The binder covered a patch of strands, loops and a short helical stretch on a cyclophilin-like domain-containing protein from Paracoccaceae. This surface combined tyrosines, a tryptophan and a histidine with several arginines and a glutamate.

Target sequence: MASRSPGWNRSAMPITSADPATLSRRGFLIGLTWAASYAFTAPAMARETPMRMTCRFAGQAFTVRLNDSPAARDLFALLPLDLRIEDYAHNEKIAYLPRKLTEEGAGPFGDEAAGHVCTYAPWGNLVFFHAPYRYSRGLIRLGRIEGGIAPLPLRGTYPLGLTRIG

Starting minibinder, 70 residues: SDEEREVYLARLREDYGNFVKAYEAFVAALRAAGGDLEDDATEEASDILERARQSFEVILAAYIEWEREQ

The predicted pose of the binder on its target:
Amino acid sequence: MASRSPGWNRSAMPITSADPATLSRRGFLIGLTWAASYAFTAPAMARETPMRMTCRFAGQAFTVRLNDSPAARDLFALLPLDLRIEDYAHNEKIAYLPRKLTEEGAGPFGDEAAGHVCTYAPWGNLVFFHAPYRYSRGLIRLGRIEGGIAPLPLRGTYPLGLTRIG
Amino acid sequence: SDEEREVYLARLREDYGNFVKAYEAFVAALRAAGGDLEDDATEEASDILERARQSFEVILAAYIEWEREQ
């Protein structure tokens, strides 16, 4: 884990300096050579519309891109939700759900990074990681925050609104 | 800076406190189960303890690295 920022706000910075724009340029160059191949198969690339939700608290909003897991679909079906978001530990914002999500397909995962959104099955909550973390049994990854996570390190308890996009 | 150090120390105290509470809860669950480590409540308390331990280790490692850079 390559978080080099000492502060909470700065520790929310990306794992690498290869930000989305830099990675997009590398993907663009690779994509140009592979895009000629993939352009001839474009229908498969156009099929996926990821589930996304808007999260609002403390006068700010951010988007979560949900993955295709059973738990993520279970959460999406519950939307809209009005919850309370609060701090837990140095690296989490949490919000308790009205019920537990399915644990279907739960298991260890890697590539832990700030910006991941999980449910913690024993507590039946959402977990928004805003600093580095490690997998532990009971975590189920639901998706990740698109763009910046700057609002999350703001300490405090707030109303949290979750709504589908689209 | 001194402000940055105080933030690190506050977060260390918070995560360590979570770890201690989770340890106490694990011990209580184990005692209630008569020492049965495979009891459902004991396993759940063990999972919570491991998560708190990992969280504390992450912030401790970050603090140690930060101190080396001062």
């Amino acid at each position: 884990m390559a978080s080099r920022s000492p502060g909470w706000n700065r520790s929310a910075m990306p794992i690498t300096s290869a930000d989305p724009a830099t990675l997009s340029r590398r993907g663009f160059l690779i994509g140009l050579t592979w895009a000629a191949s993939y352009a001839f198969t474009a229908p498969a690339m156009a099929r996926e519309t990821p589930m996304r939700m808007t999260c609002r608290f403390a006068g700010q909003a951010f988007t979560v891109r949900l993955n295709d897991s059973p738990a993520a679909r279970d959460l999406f079906a519950l939307l809209p939700l009005d919850l309370r978001i609060e701090d837990y530990a140095h690296n989490e914002k949490i919000a308790y759900l009205p019920r537990k999500l399915t644990e279907e397909g739960a298991g260890p995962f890697g590539d832990e990074a700030a910006g991941h959104v999980c449910t913690y099955a024993p507590w039946g909550n959402l977990v928004f990681f805003h600093a580095p973390y490690r997998y532990s049994r009971g975590l189920i990854r639901l998706g990740r925050i698109e763009g910046g996570i700057a609002p999350l390190p703001l300490r405090g308890t707030y109303p949290l609104g979750l709504t589908r996009i689209g | 800076s001194d402000e940055e150090r105080e933030v690190y120390l506050a977060r260390l105290r918070e995560d360590y406190g979570n770890f201690v509470k989770a340890y106490e809860a694990f011990v209580a669950a184990l005692r209630a189960a008569g020492g049965d480590l495979e009891d459902d409540a004991t396993e759940e308390a063990s999972d919570i303890l491991e998560r708190a331990r990992q969280s504390f280790e992450v912030i401790l490692a970050a603090y140690i690295e930060w101190e080396r850079e001062q």

The binder's helix 1 lay against target Y88, A89, H90 and R155, while helix 2 ran from target P122 and W123 past E92 to H90. Every structure and binding outcome here was computed, and none was measured. Each variant carried one mutation in the working design, meaning the best design up to that point.

## Variant 1: R51N

R51, on binder helix 2, formed a salt bridge with target E92 and lay against Y120 and S136. Under R51N, predicted affinity fell sharply. No reliable binding pose emerged, but asparagine is short and neutral, so it probably could not replace arginine's reach or charge.

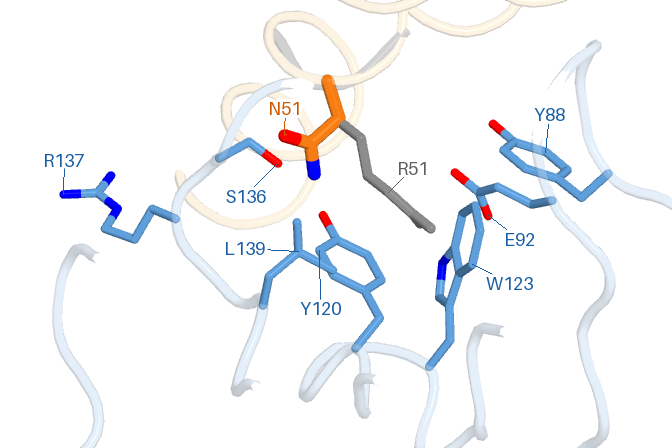
R51N laid onto the earlier pose, with the old side chain gray, the new one orange and target residues, including E92, Y120 and S136, blue. In every panel, a dashed line is a polar contact in that particular model; a bond that most other predictions lack is treated as absent in the text.

## Variant 2: R11G

R11, on binder helix 1, pressed against target H90 and R155, bringing two positive charges together. What R11G did to predicted binding was strengthen it greatly, and the mutation entered the working design. The binder shifted, and G11 only grazed H90. Removing the side chain likely relieved crowding, and perhaps charge repulsion too.

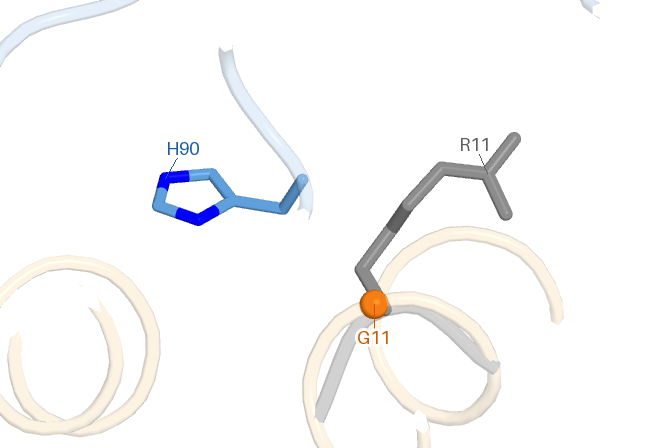
R11G beside target H90, with the old binder laid onto the new pose.

## Variant 3: I59Q

I59, on binder helix 2, rested against target H90. Relative to the working design, I59Q greatly weakened the modelled association. Glutamine still touched H90 in a shifted pose, which suggested that a polar amide suited this contact less well than a branched hydrocarbon.

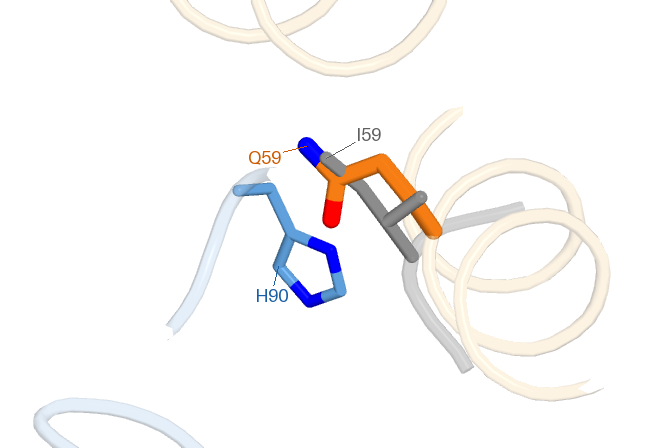
I59Q beside target H90.

## Variant 4: D15E

D15, on binder helix 1, contacted target A89 and H90 and hydrogen-bonded to both the backbone and side chain of H90. With D15E, computed binding came out far weaker than for the working design. The binder could not be placed with confidence. Because the charge was preserved, the extra methylene probably carried the carboxylate out of hydrogen-bonding position.

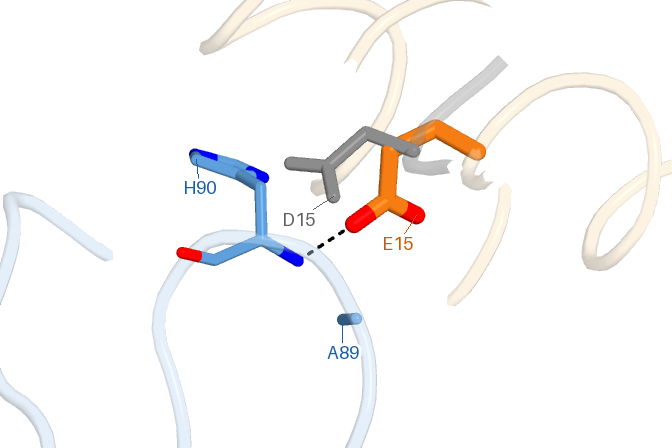
D15E with target A89 and H90.

## Variant 5: I59H

This mutation put an imidazole ring where the binder's I59 met target H90. Under I59H, expected affinity dropped steeply. The model gave no trustworthy pose. Histidine, like glutamine, is more polar than isoleucine and differently shaped, and either difference may have spoiled the fit.

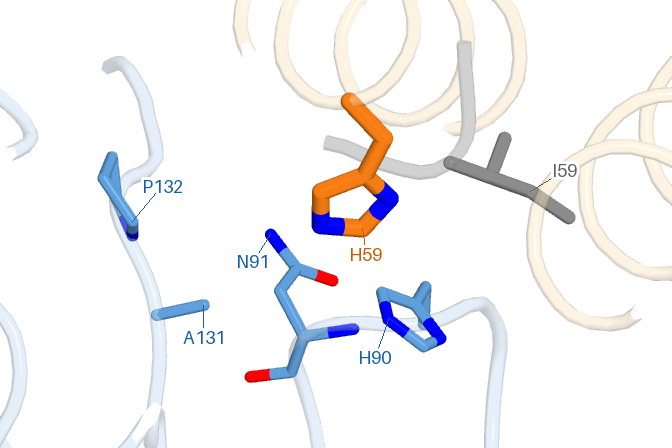
I59H with target H90, N91, A131 and P132.

## Variant 6: G11L

The binder's G11 made only glancing contact with target H90. The predicted effect of G11L was to weaken binding severely. Leucine reached H90 and R155, as arginine had. The pose moved, with binder Q54 gaining contact with target R134 and binder V58 leaving target P132. Since leucine is uncharged, bulk seemed the common problem at position 11.

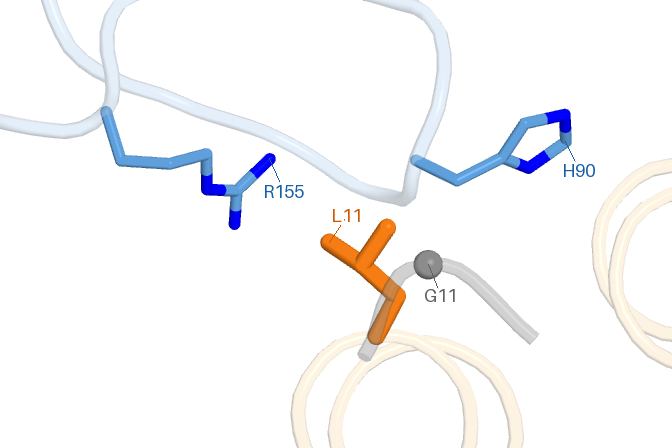
G11L with target H90 and R155.

## Variant 7: R51M

Methionine replaced the binder arginine that paired with target E92 and touched Y120 and S136. Compared with the working design, R51M made the predicted association much weaker. In a shifted pose, methionine lay against target Y88, Y120, W123 and S136 but offered E92 no partner. Nonpolar contact apparently could not make up for the salt bridge.

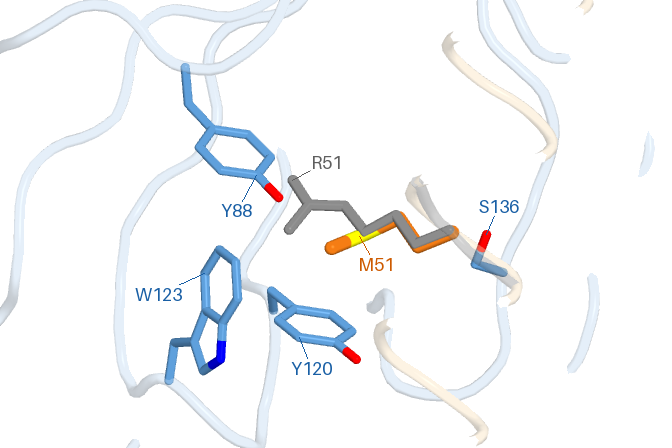
R51M among target Y88, Y120, W123 and S136, with the old binder laid onto the new pose.

## Variant 8: E44D

E44, on binder helix 2, leaned on target P122. With E44D, modelled binding came out weaker than for the working design. Aspartate held no consistent target contact. As the binder moved, its D47 gained a backbone hydrogen bond to target Y120, and its R51 lost contact with target S136. Glutamate's extra length was probably needed to reach the proline.

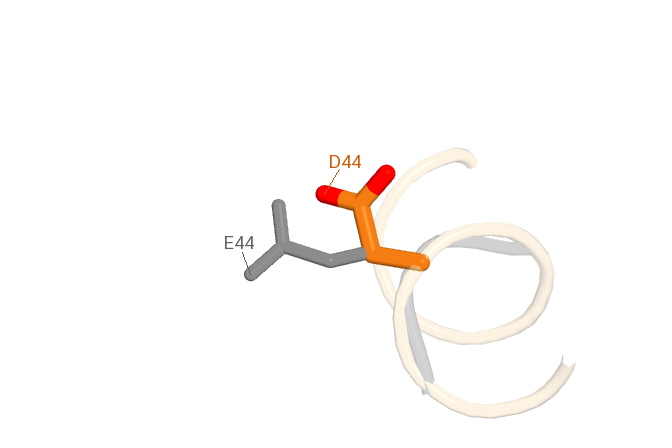
E44D, with the old binder laid onto the new pose.

## Variant 9: N18Q

N18, on binder helix 1, sat against target Y88. Under N18Q, computed affinity moved downward. Glutamine kept the Y88 contact while the pose shifted, so the contacts alone did not explain the loss.

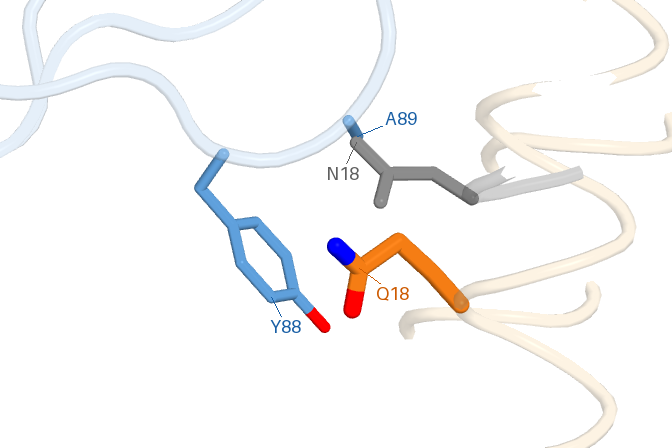
N18Q with target Y88 and A89.

## Variant 10: D15A

Alanine removed the carboxylate with which binder D15, lying beside target A89, hydrogen-bonded to H90. What D15A did to predicted binding was weaken it greatly. No dependable pose was found. Together with D15E, this suggested that the site needed both the carboxylate and aspartate's short reach.

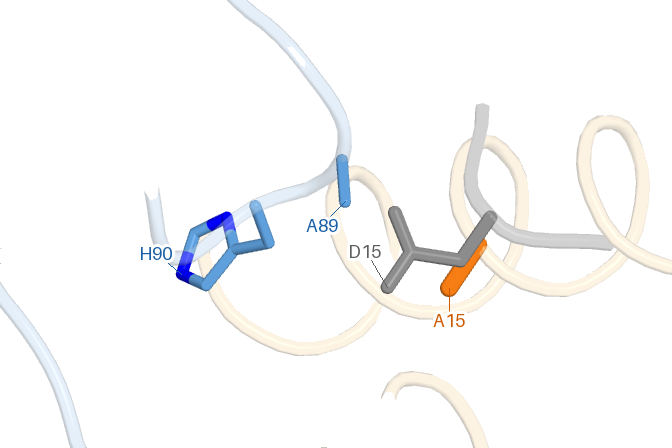
D15A with target A89 and H90.

## Variant 11: I48F

I48, on binder helix 2, nestled against target Y120 and W123. Relative to the working design, I48F weakened the modelled association. Phenylalanine touched the same two rings, but the binder shifted. The larger, flatter side chain may have fitted less snugly, and it gained no new partner.

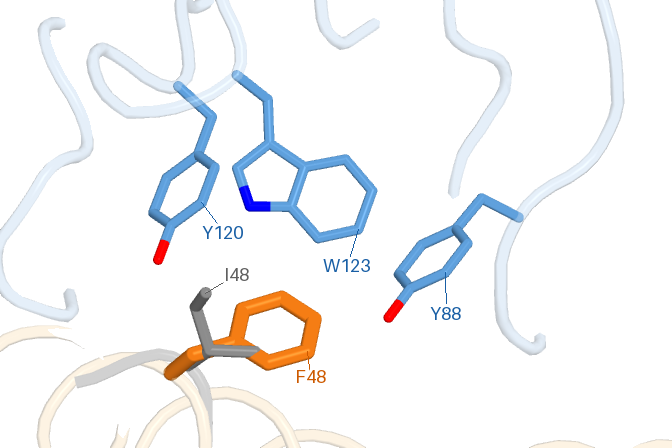
I48F with target Y88, Y120 and W123.

## Variant 12: R51Q

Glutamine took the place of binder R51, the partner of target E92 and neighbour of Y120 and S136. With R51Q, predicted binding came out far weaker than for the working design. The pose was too uncertain to interpret. Although longer than asparagine, glutamine is also neutral, which again pointed to the missing charge pair.

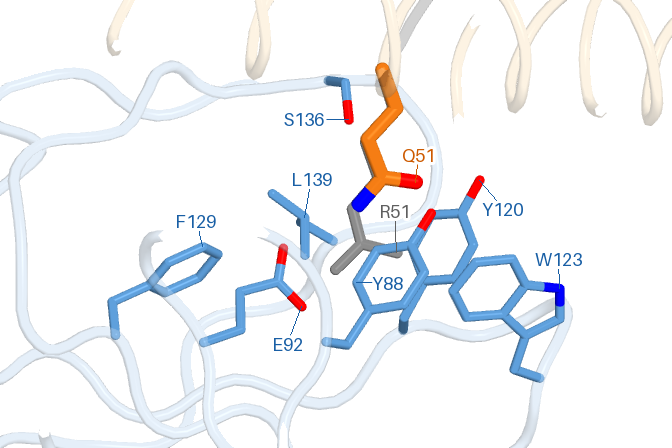
R51Q laid onto the earlier pose, near target Y88, E92, Y120, W123 and S136.

## Variant 13: Q54N

Q54, on binder helix 2, only brushed the target loop at R134, Y135 and S136. Under Q54N, predicted affinity rose, and the mutation joined R11G in the working design. Asparagine lay against R134 and hydrogen-bonded to R134, S136 and the backbone of Y135. In the adjusted pose, binder R51 also reached target Y88, and binder V58 reached target Y133. The shorter side chain probably set its amide at a better distance from the loop's polar groups.

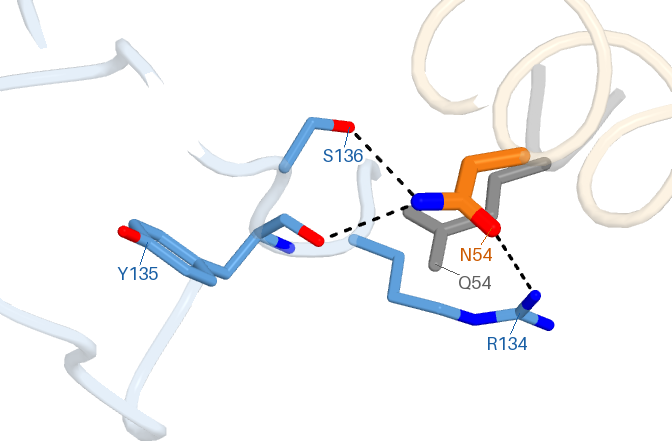
Q54N with target R134, Y135 and S136.

## Variant 14: D47Y

D47, on binder helix 2, made a salt bridge with target R137 and a backbone hydrogen bond to Y120. The effect of D47Y was to strengthen computed binding, and it too was carried forward. Tyrosine kept the backbone bond and spread over target P122, R137 and G138. Binder S46 gained a hydrogen bond to target R137, binder I48 a backbone hydrogen bond to target Y120, and binder E50 a contact with target S136. The ring's broad surface and these added contacts apparently outweighed the lost salt bridge.

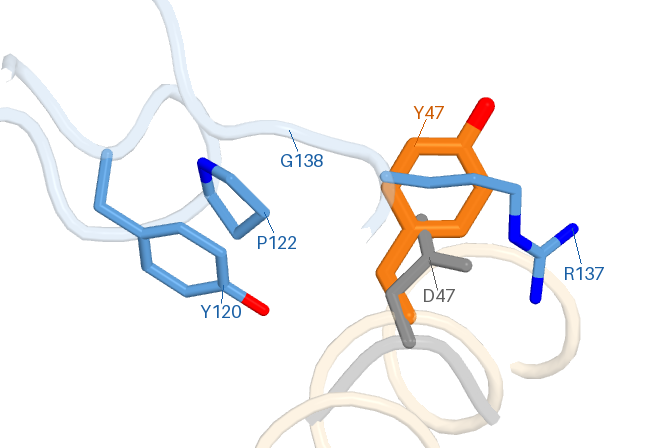
D47Y with target Y120, P122, R137 and G138.

## Variant 15: R51W

Binder R51 now touched target Y88, Y120, W123 and S136 while pairing with E92. Against the working design, R51W weakened the predicted association. Tryptophan kept those neighbours, added target V127 and hydrogen-bonded to E92. A neutral hydrogen bond, even with wider packing, seemed an incomplete substitute for the salt bridge.

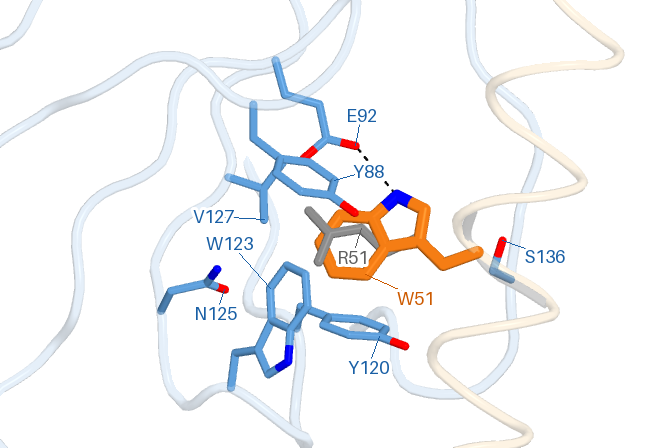
R51W among target Y88, E92, Y120, W123, V127 and S136, with the old binder laid onto the new pose.

## Variant 16: V58Y

V58, on binder helix 2, rested on target Y133 and R134. With V58Y, modelled binding came out far weaker than for the working design. Tyrosine contacted target W8, P132 and Y133 and lost R134 as the pose moved. The ring was probably too large to let the helix keep its seat on this loop.

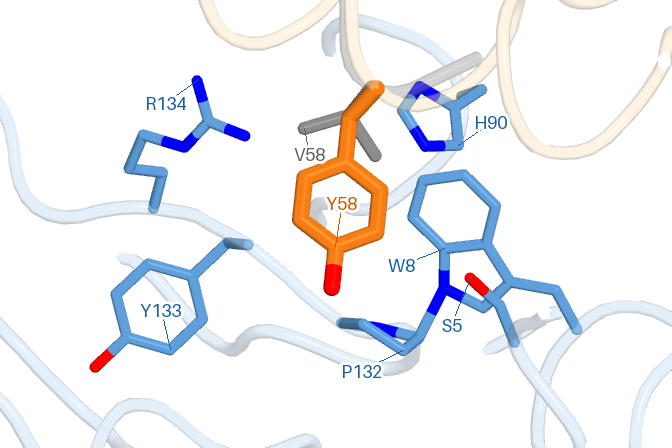
V58Y with target W8, H90, P132, Y133 and R134.

## The final design and the target's preferences

The best design combined R11G, Q54N and D47Y. It was predicted to bind far better than the starting design, with a confidently modelled interface.

Final sequence: SDEEREVYLAGLREDYGNFVKAYEAFVAALRAAGGDLEDDATEEASYILERARNSFEVILAAYIEWEREQ

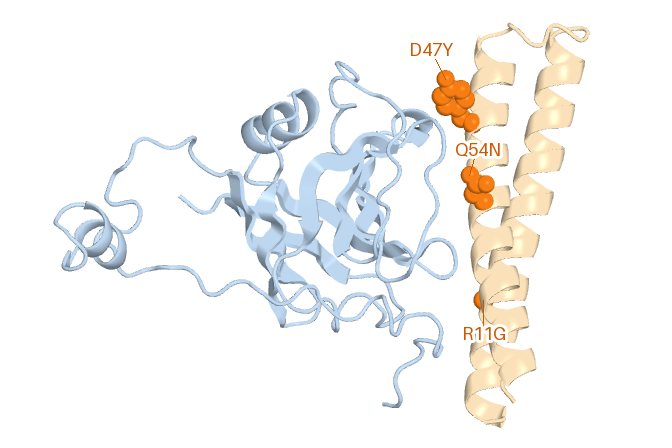
The final complex, with the target pale blue, the binder pale orange and the side chains that differ from the start as orange spheres.

On binder helix 1, the predictions favored aspartate at position 15 to hydrogen-bond with target H90, asparagine at 18 against target Y88, and glycine at 11 to leave room near target H90 and R155.

On binder helix 2, they favored arginine at 51, paired with target E92 among the aromatic rings. Glutamate at 44, tyrosine at 47 and isoleucine at 48 covered the target's Y120, P122 and W123 patch, while asparagine at 54 bonded to its R134–S136 loop. Compact nonpolar side chains suited binder positions 58 and 59. Binder E14, E50 and E57 formed salt bridges with target R155, R137 and R134, respectively, although no variant tested their contribution.

The predictions argued against removing the binder's charge at 51, lengthening or removing the acid at 15, shortening it at 44, adding bulk at 11, 18, 48 or 58, and placing polar groups at 59. Even a single methylene mattered, so side-chain length deserved as much attention as chemical class.